Designing a nanobody against the acidic face of an acyl carrier protein

How does a small binder hold a surface that is crowded with negative charge and yet has greasy patches between the acids? That is the problem posed by this target, an acyl carrier protein from Propionibacteriales. The site offers aspartates and glutamates, which invite basic side chains and hydrogen bonds, and also leucines, an alanine and a tryptophan, which invite nonpolar or aromatic ones. Everything said here about structure and binding is computed; none of it has been measured.

Target sequence: MTGNSRQLIALLRAVARLALPAADQEAYLAGIGVGDLADELALDLEDAPQLGVQLGLTQAELDLLTTIDQHLEQMSGPGNEKLWRGPALHTDERWAEVRQLARQFLFLQGQ

The binder is a nanobody, whose three loops, CDR1, CDR2 and CDR3, do most of the touching. Its residues are numbered straight along the chain, not by an antibody scheme.

Starting nanobody: QVQLVESGGGLVQPGRSLRLSCAASGYTGTFYYMAWYRQAPGKQRELVASIYLSGFTEYADSVKGRFTISRDNGKNTVYLQMNSLKPEDTAVYYCNVRTGKYWGQGTQVTVSS

Co-folded model of the target and the binder:
Amino acid sequence: MTGNSRQLIALLRAVARLALPAADQEAYLAGIGVGDLADELALDLEDAPQLGVQLGLTQAELDLLTTIDQHLEQMSGPGNEKLWRGPALHTDERWAEVRQLARQFLFLQGQ
Amino acid sequence: QVQLVESGGGLVQPGRSLRLSCAASGYTGTFYYMAWYRQAPGKQRELVASIYLSGFTEYADSVKGRFTISRDNGKNTVYLQMNSLKPEDTAVYYCNVRTGKYWGQGTQVTVSS
Repeated sequence: MTGNSRQLIALLRAVARLALPAADQEAYLAGIGVGDLADELALDLEDAPQLGVQLGLTQAELDLLTTIDQHLEQMSGPGNEKLWRGPALHTDERWAEVRQLARQFLFLQGQ
Repeated sequence: QVQLVESGGGLVQPGRSLRLSCAASGYTGTFYYMAWYRQAPGKQRELVASIYLSGFTEYADSVKGRFTISRDNGKNTVYLQMNSLKPEDTAVYYCNVRTGKYWGQGTQVTVSS
């Protein structure tokens, strides 16, 4: 079993966290001791598009990872701090979009 | 290859300000965590300030209220505004991303009369 297998598993777990229903995302964050700081859902997706190339993912899978990264970047910055707290996970359409993209990625991986 | 280049260091008198910058190259994605560390001669490297993609920030107690970390949206660049500098702030300041994975070469800050 190679380092590529471990990297793929870590990538899939990171995407799965973004795919969870909001209540489960909050339970995850509380369980790791970070309160409701939603940044912790995304930290392991750093480098995901580049890692996906190294792992030989399909272009469709790579496009989804890139789109997720672009959404998260556009959700960032001054004035968006509340977007990254627990209430927004339930109510903001941008988290619903990220969740949908993550679920699409996982569906492709399951095929 | 990811490269981080710090700039903005120098020699200043106590009470003055400096602004450090760290620019990343060789990376096409987004850094979700960026930080500044510092190391004085004979001491261990210590966290000064960190910033998440969300804009959430953390500071060492010794710099809270004097230093401000910020990042540029759409660029992998992090800044450290250092006000009311003290001699004990003298150190090499390092940029860090990916929670300790990538480091710059450092920029010297010297605060003395």

This is the first working design. Each variant is compared with the working design of the moment, and replaces it only if it ranks better.

Begin with charge. In CDR3, the binder's Arg98 forms salt bridges with the target's Glu46 and Asp47, while Lys101 only grazes Asp47. In CDR1, Thr30 hydrogen-bonds to the target's Asp69. What does T30N + R98Y + K101R do? The variant ranks worse, and the working design stays. The model gives no reliable pose, so there are no new contacts to read. One likely reason is that Tyr98 cannot replace the positive charge of arginine beside two acids, though three mutations came together.

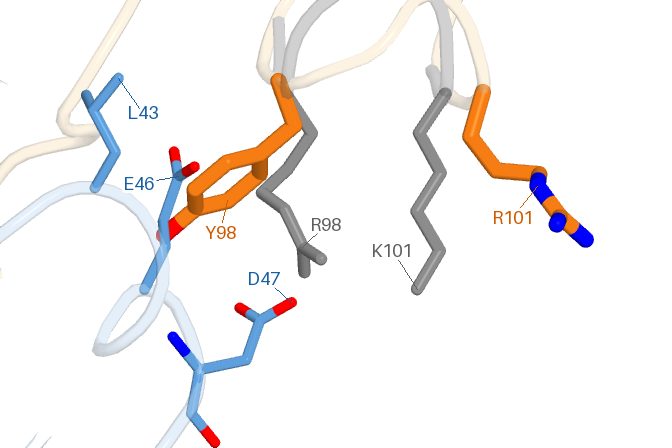
Close-up of R98Y + K101R, with the variant laid onto the earlier design's pose: old side chains gray, new ones orange, and the target's Leu43, Glu46 and Asp47 blue. Here and below, any dashes link polar atoms that lie close in one sampled model; some don't hold up in repeat predictions, and the text doesn't count them.

Stay in CDR1. The binder's Tyr27 packs against the target's Asp47 and hydrogen-bonds to it, and Thr30 still holds Asp69. Suppose we try Y27D + T30N: does an added acid spoil things? The variant ranks about level with the working design, which is kept. Asn30 now reaches both Asp69 and Glu73, while Asp27 leaves Asp47 and makes a backbone hydrogen bond to Gln50. Perhaps the wider reach of Asn30 offsets what is lost at position 27.

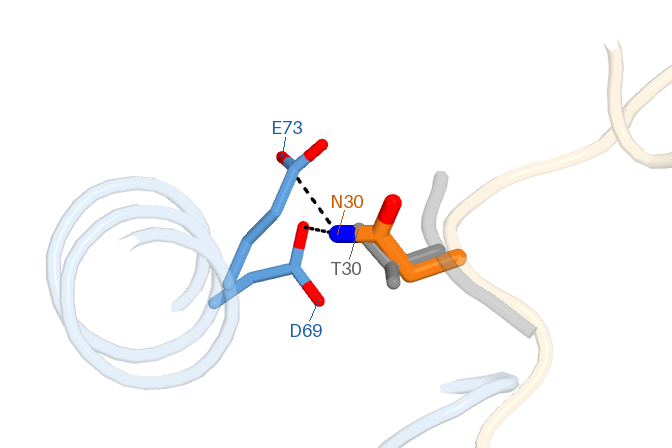
Close-up of T30N beside the target's Asp69 and Glu73.

Now touch all three loops, with T30P + L53I + R98K. Thr30 has its hydrogen bond to Asp69, Arg98 its salt bridges to Glu46 and Asp47, and Leu53, in CDR2, packs on the target's Leu72, Ser76 and Trp84 and makes a backbone hydrogen bond to Asp39. Is it wise to disturb so much? This variant is predicted to strengthen binding, and it becomes the working design. Pro30 packs on Asp69 and Glu73, Ile53 keeps Ser76 and Trp84, and Lys98 hydrogen-bonds to Glu46. Several old contacts vanish, so the list doesn't settle which mutation helps; the nonpolar packing of Pro30 is one candidate.

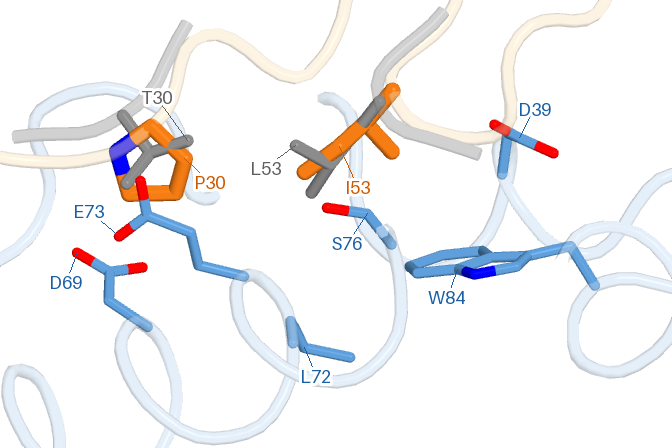
Close-up of T30P + L53I, with the target's Asp39, Asp69, Leu72, Glu73, Ser76 and Trp84.

What do the aromatic residues contribute? The binder's Tyr27 lies against Glu46 and Asp47, Phe31 packs on Glu46, and Tyr52 packs on Leu37, Asp39 and Leu43 while hydrogen-bonding to Glu40. Consider Y27N + F31E + Y52P. The variant ranks far worse, so the working design is unchanged, and no trustworthy pose emerges. Glu31 would put a negative charge next to the target's Glu46, which plausibly repels, but the loss can't be divided among the three.

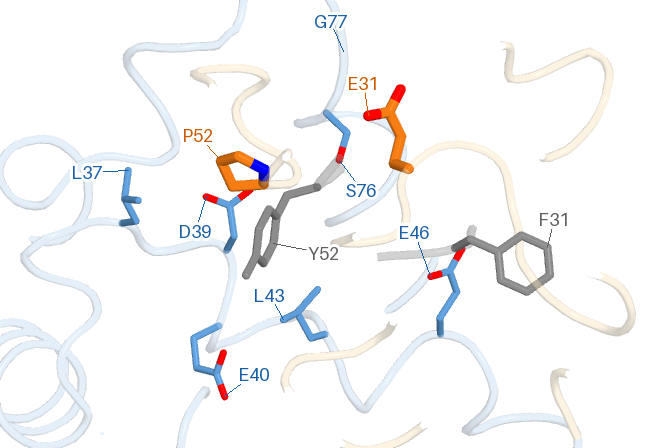
Close-up of F31E + Y52P, with the target's Leu37, Asp39, Glu40, Leu43, Glu46, Ser76 and Gly77.

Can small changes matter as much? Take G29L + Y33S + S54A. The binder's Gly29 and Tyr33 make only marginal contact, with Asp69 and with Leu43 and Glu46 respectively. Ser54 does more: it hydrogen-bonds to the target's Asp39 through both backbone and side chain, and packs on Trp84. The variant is expected to hurt badly, and it is set aside. Its pose is too uncertain to interpret, but alanine has no hydroxyl with which to keep the side-chain hydrogen bond, which may be part of the cost.

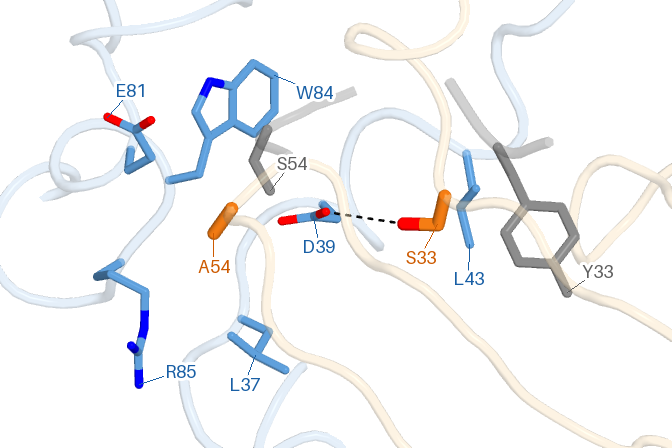
Close-up of Y33S + S54A, with the target's Leu37, Asp39, Leu43, Glu81, Trp84 and Arg85.

Return to position 98, where lysine now hydrogen-bonds to Glu46, and to Phe56 in CDR2, which packs on the target's Leu37. What should we expect of F56Y + K98R? It ranks better and becomes the working design. Tyr56 still packs on Leu37. Arg98 keeps a hydrogen bond to the backbone of Glu46 and adds a salt bridge to Asp47, where Lys101 now forms one too. The extra charge pairing is a reasonable explanation, though the two mutations aren't separated.

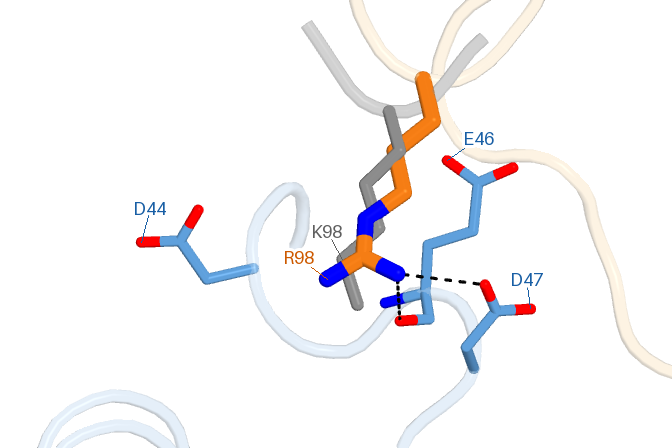
Close-up of K98R near the target's Asp44, Glu46 and Asp47.

If arginine suits one acidic spot, would it suit another? The binder's Tyr32 packs across Ala42, Leu43, Leu45, Glu46 and Leu72 and hydrogen-bonds to Asp69. Try Y32R together with P30S, which alters the packing on Asp69 and Glu73, and I53L, at the residue resting on Ser76 and Trp84. The variant ranks far worse and isn't adopted. No dependable pose is found. Arginine may pay for its charge by giving up aromatic packing on a largely nonpolar patch.

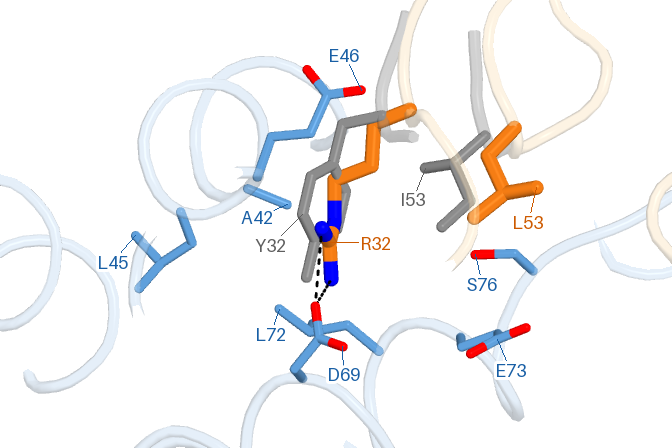
Close-up of Y32R + I53L, with the target's Ala42, Leu45, Glu46, Asp69, Leu72, Glu73 and Ser76.

Asparagine at position 30 once reached both Asp69 and Glu73. Could it replace the proline that packs there now, if Tyr56, packed on Leu37, also changes? The variant is P30N + Y56V. Binding is predicted to weaken greatly, and the working design stands. The model offers no firm pose. Valine is smaller than tyrosine and has no ring to lay on Leu37, which could explain some of the loss, but Asn30 may share the blame.

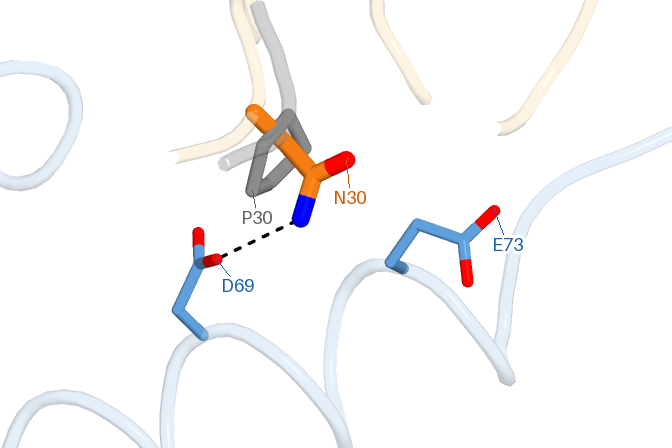
Close-up of P30N beside the target's Asp69 and Glu73.

Does Y32R fare differently in other company? Here it is paired with R98K, so Tyr32's broad packing and Arg98's salt bridge to Asp47 are both altered: Y32R + R98K. Again the variant ranks far worse and is dropped, without a usable pose. The same inference applies: a charged chain is a poor substitute for an aromatic ring over these leucines.

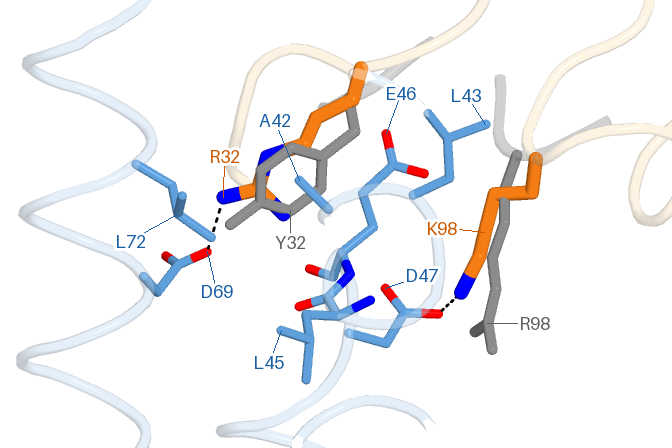
Close-up of Y32R + R98K, with the target's Ala42, Leu43, Leu45, Glu46, Asp47, Asp69 and Leu72.

How much, then, does R98K matter when Tyr32 is left alone? Combine it with K101Q, which removes the positive charge that Lys101 holds against Asp47. The variant, R98K + K101Q, comes out roughly even, so the working design is retained. Lys98 forms a salt bridge with Asp44 instead, Gln101 has no lasting contact, and the binder's Tyr102 loses its hydrogen bond to Asp47. Lysine keeps the positive charge at 98, and that may be enough to compensate.

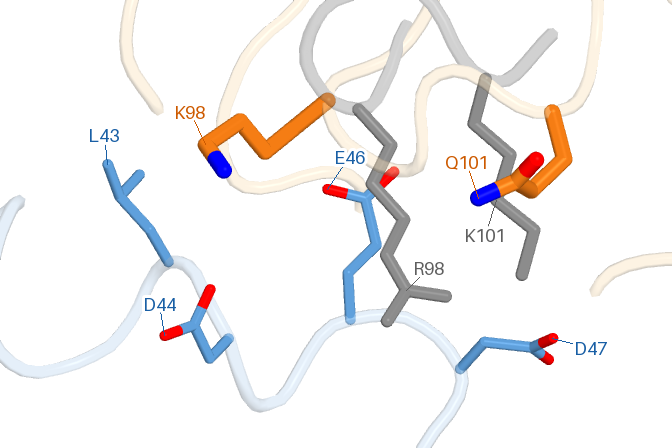
Close-up of R98K + K101Q, with the target's Leu43, Asp44, Glu46 and Asp47.

What of residues at the margin? Tyr33 only brushes the target's Leu43 and Glu46, while Tyr102 hydrogen-bonds to Asp47. Would you accept Y33W + Y102D, which puts an acid near an acidic surface? It ranks far better, and it becomes the working design. Trp33 still touches lightly and Asp102 makes no steady contact. Around them, Arg98 gains a salt bridge to Asp44 and a backbone hydrogen bond to Glu46, Thr99 hydrogen-bonds to Glu46, and Lys101 lets go of Asp47. The new contacts near position 98 fit the gain, but don't show which mutation produces it.

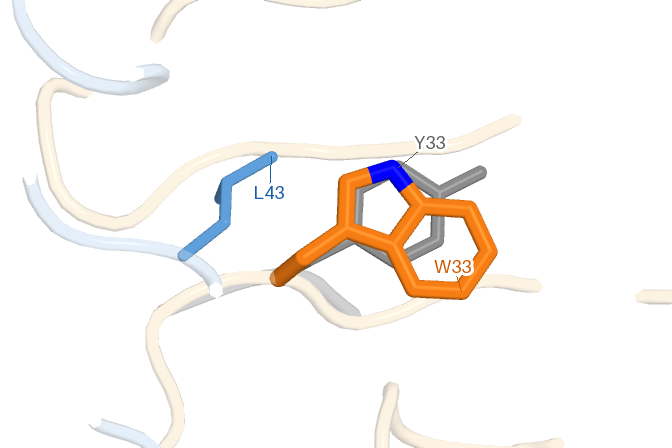
Close-up of Y33W near the target's Leu43.

Is the ring at position 52 enough without its hydroxyl? Tyr52 packs on Leu37, Asp39 and Leu43 and hydrogen-bonds to Glu40; Phe31 packs on Glu46. The variant is F31L + Y52F. It ranks far worse, and the working design holds. The pose can't be trusted, but phenylalanine cannot make tyrosine's hydrogen bond to Glu40, and leucine is not aromatic; either could contribute.

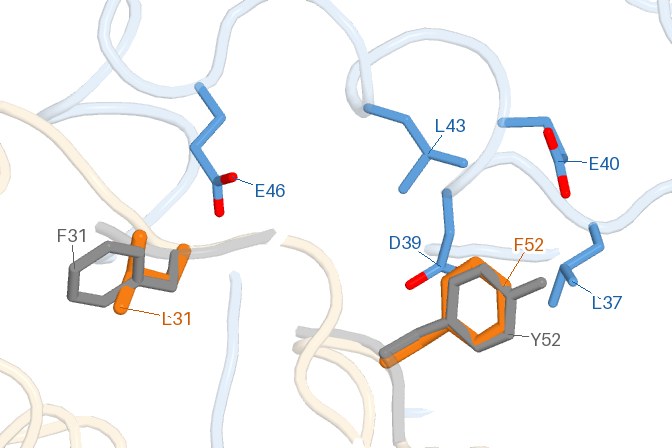
Close-up of F31L + Y52F, with the variant laid onto the earlier design's pose and the target's Leu37, Asp39, Glu40, Leu43 and Glu46 shown.

If a positive charge fails at position 32, what about a negative one? Tyr32 still covers the leucines and bonds to Asp69, Ile53 sits on Ser76 and Trp84, and Gly26 barely meets Gln50. Try G26D + Y32E + I53M. The variant is expected to hurt severely and goes no further; no clear pose appears. Glutamate lacks the ring and would add negative charge near Glu46 and Asp69, a likely but unisolated cause.

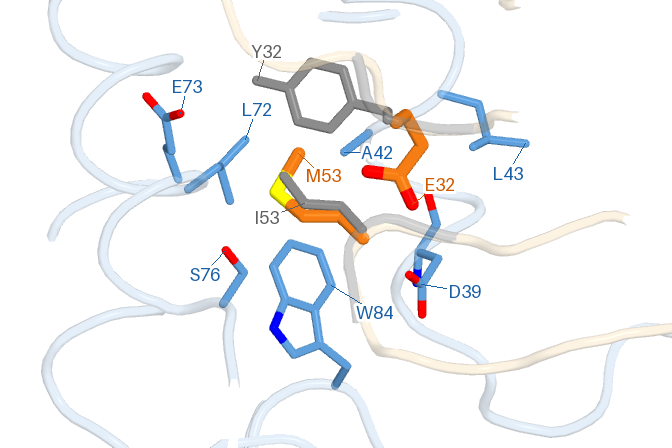
Close-up of Y32E + I53M, with the variant laid onto the earlier design's pose and the target's Asp39, Ala42, Leu43, Leu72, Glu73, Ser76 and Trp84 shown.

Might a flexible, greasy side chain serve at position 31? F31M changes the residue packed on Glu46, and Y56F alters the one packed on Leu37. Together, F31M + Y56F rank far worse, and the working design remains. There is no reliable pose to consult. Methionine has no aromatic ring, which may matter at 31, but the effect of losing the hydroxyl at 56 is not separated from it.

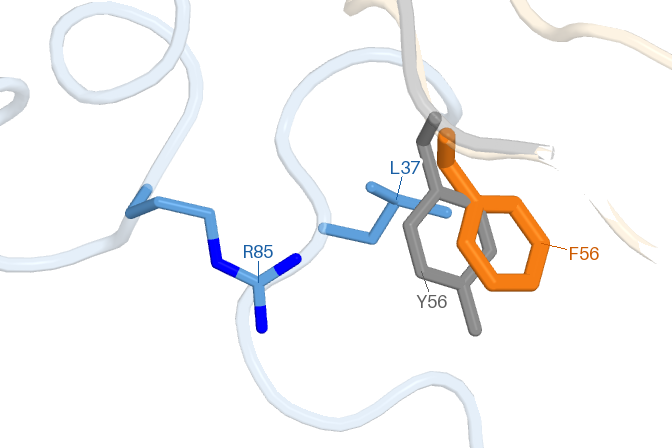
Close-up of Y56F, with the variant laid onto the earlier design's pose and the target's Leu37 and Arg85 shown.

Next, can Ile53 become polar? I53T keeps a branched side chain where isoleucine meets Ser76 and Trp84, and G26Y places a large ring where glycine hardly contacts Gln50. The variant, G26Y + I53T, is predicted to weaken binding sharply, so nothing is carried forward. Without a confident model, the reason is open: threonine is smaller and more polar against tryptophan, and Tyr26 is far bulkier than glycine.

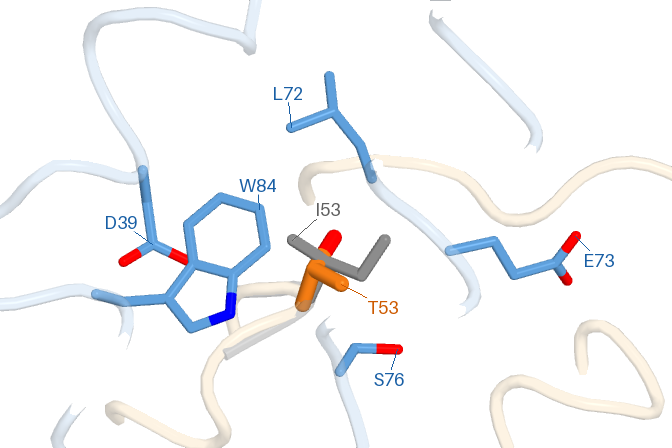
Close-up of I53T, with the variant laid onto the earlier design's pose and the target's Asp39, Leu72, Glu73, Ser76 and Trp84 shown.

And if I53T is joined by R98T? Arg98 now packs on Leu43, forms a salt bridge with Asp44 and makes a backbone hydrogen bond to Glu46. I53T + R98T ranks far worse, and the working design is kept. Once more the pose is unresolved. Threonine carries no charge to pair with Asp44, a plausible loss on top of whatever I53T costs.

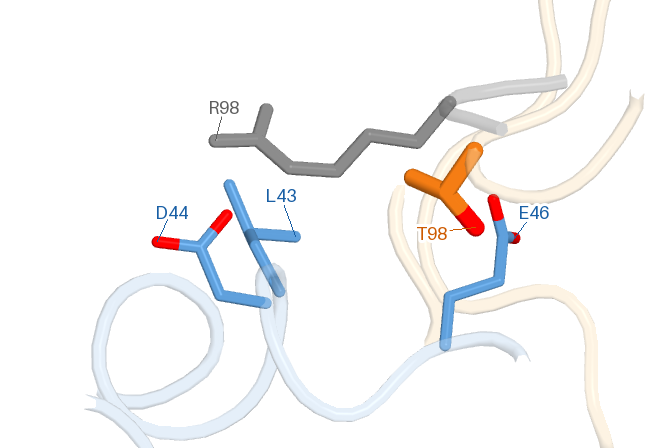
Close-up of R98T, with the variant laid onto the earlier design's pose and the target's Leu43, Asp44 and Glu46 shown.

So which design finishes best? It is the one that took on Y33W + Y102D. Relative to the starting nanobody it carries T30P, Y33W, L53I, F56Y and Y102D, with arginine back at position 98. It is predicted to bind far better than the start, and its modelled interface earns moderate confidence.

Final nanobody: QVQLVESGGGLVQPGRSLRLSCAASGYTGPFYWMAWYRQAPGKQRELVASIYISGYTEYADSVKGRFTISRDNGKNTVYLQMNSLKPEDTAVYYCNVRTGKDWGQGTQVTVSS

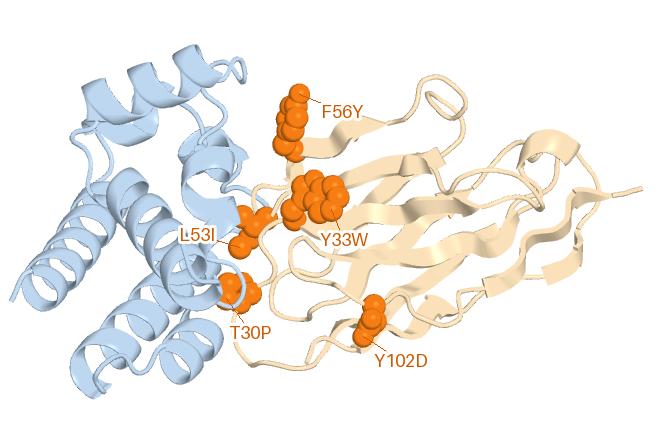
The whole final complex, with the target pale blue, the binder pale orange, and the side chains that differ from the start shown as orange spheres.

What does this target want from a binder? The predictions favor an aromatic core with a basic partner. At 32, keep tyrosine: it covers Ala42, Leu43, Leu45 and Leu72 and bonds to Asp69. Arginine and glutamate both sit in far worse variants, and since R98K was tolerated alongside K101Q, Y32R is the likelier culprit when paired with R98K. Phe31 and Tyr52 also look worth keeping, against Glu46 and around Leu43 and Glu40, though their replacements were never tested alone.

At 98, the predictions favor a positive charge facing Asp44, Glu46 and Asp47. Arginine and lysine both serve, while tyrosine and threonine appear only in losing combinations. At 53, isoleucine suits Ser76 and Trp84; leucine served at the start, but leucine, methionine and threonine all accompany heavy losses later. Proline at 30 and tyrosine at 56 belong to the best design, with the same caution about shared credit. Ser54, bonded to Asp39, is best left alone.

Positions 27 and 101 seem more forgiving, since Y27D and K101Q each appear in a variant that breaks even. Tryptophan at 33 and aspartate at 102 arrive together with a large predicted gain that their own contacts don't explain. What to avoid, then, is charge over the leucines, the loss of positive charge at 98, and the assumption that an acidic surface rewards arginine everywhere.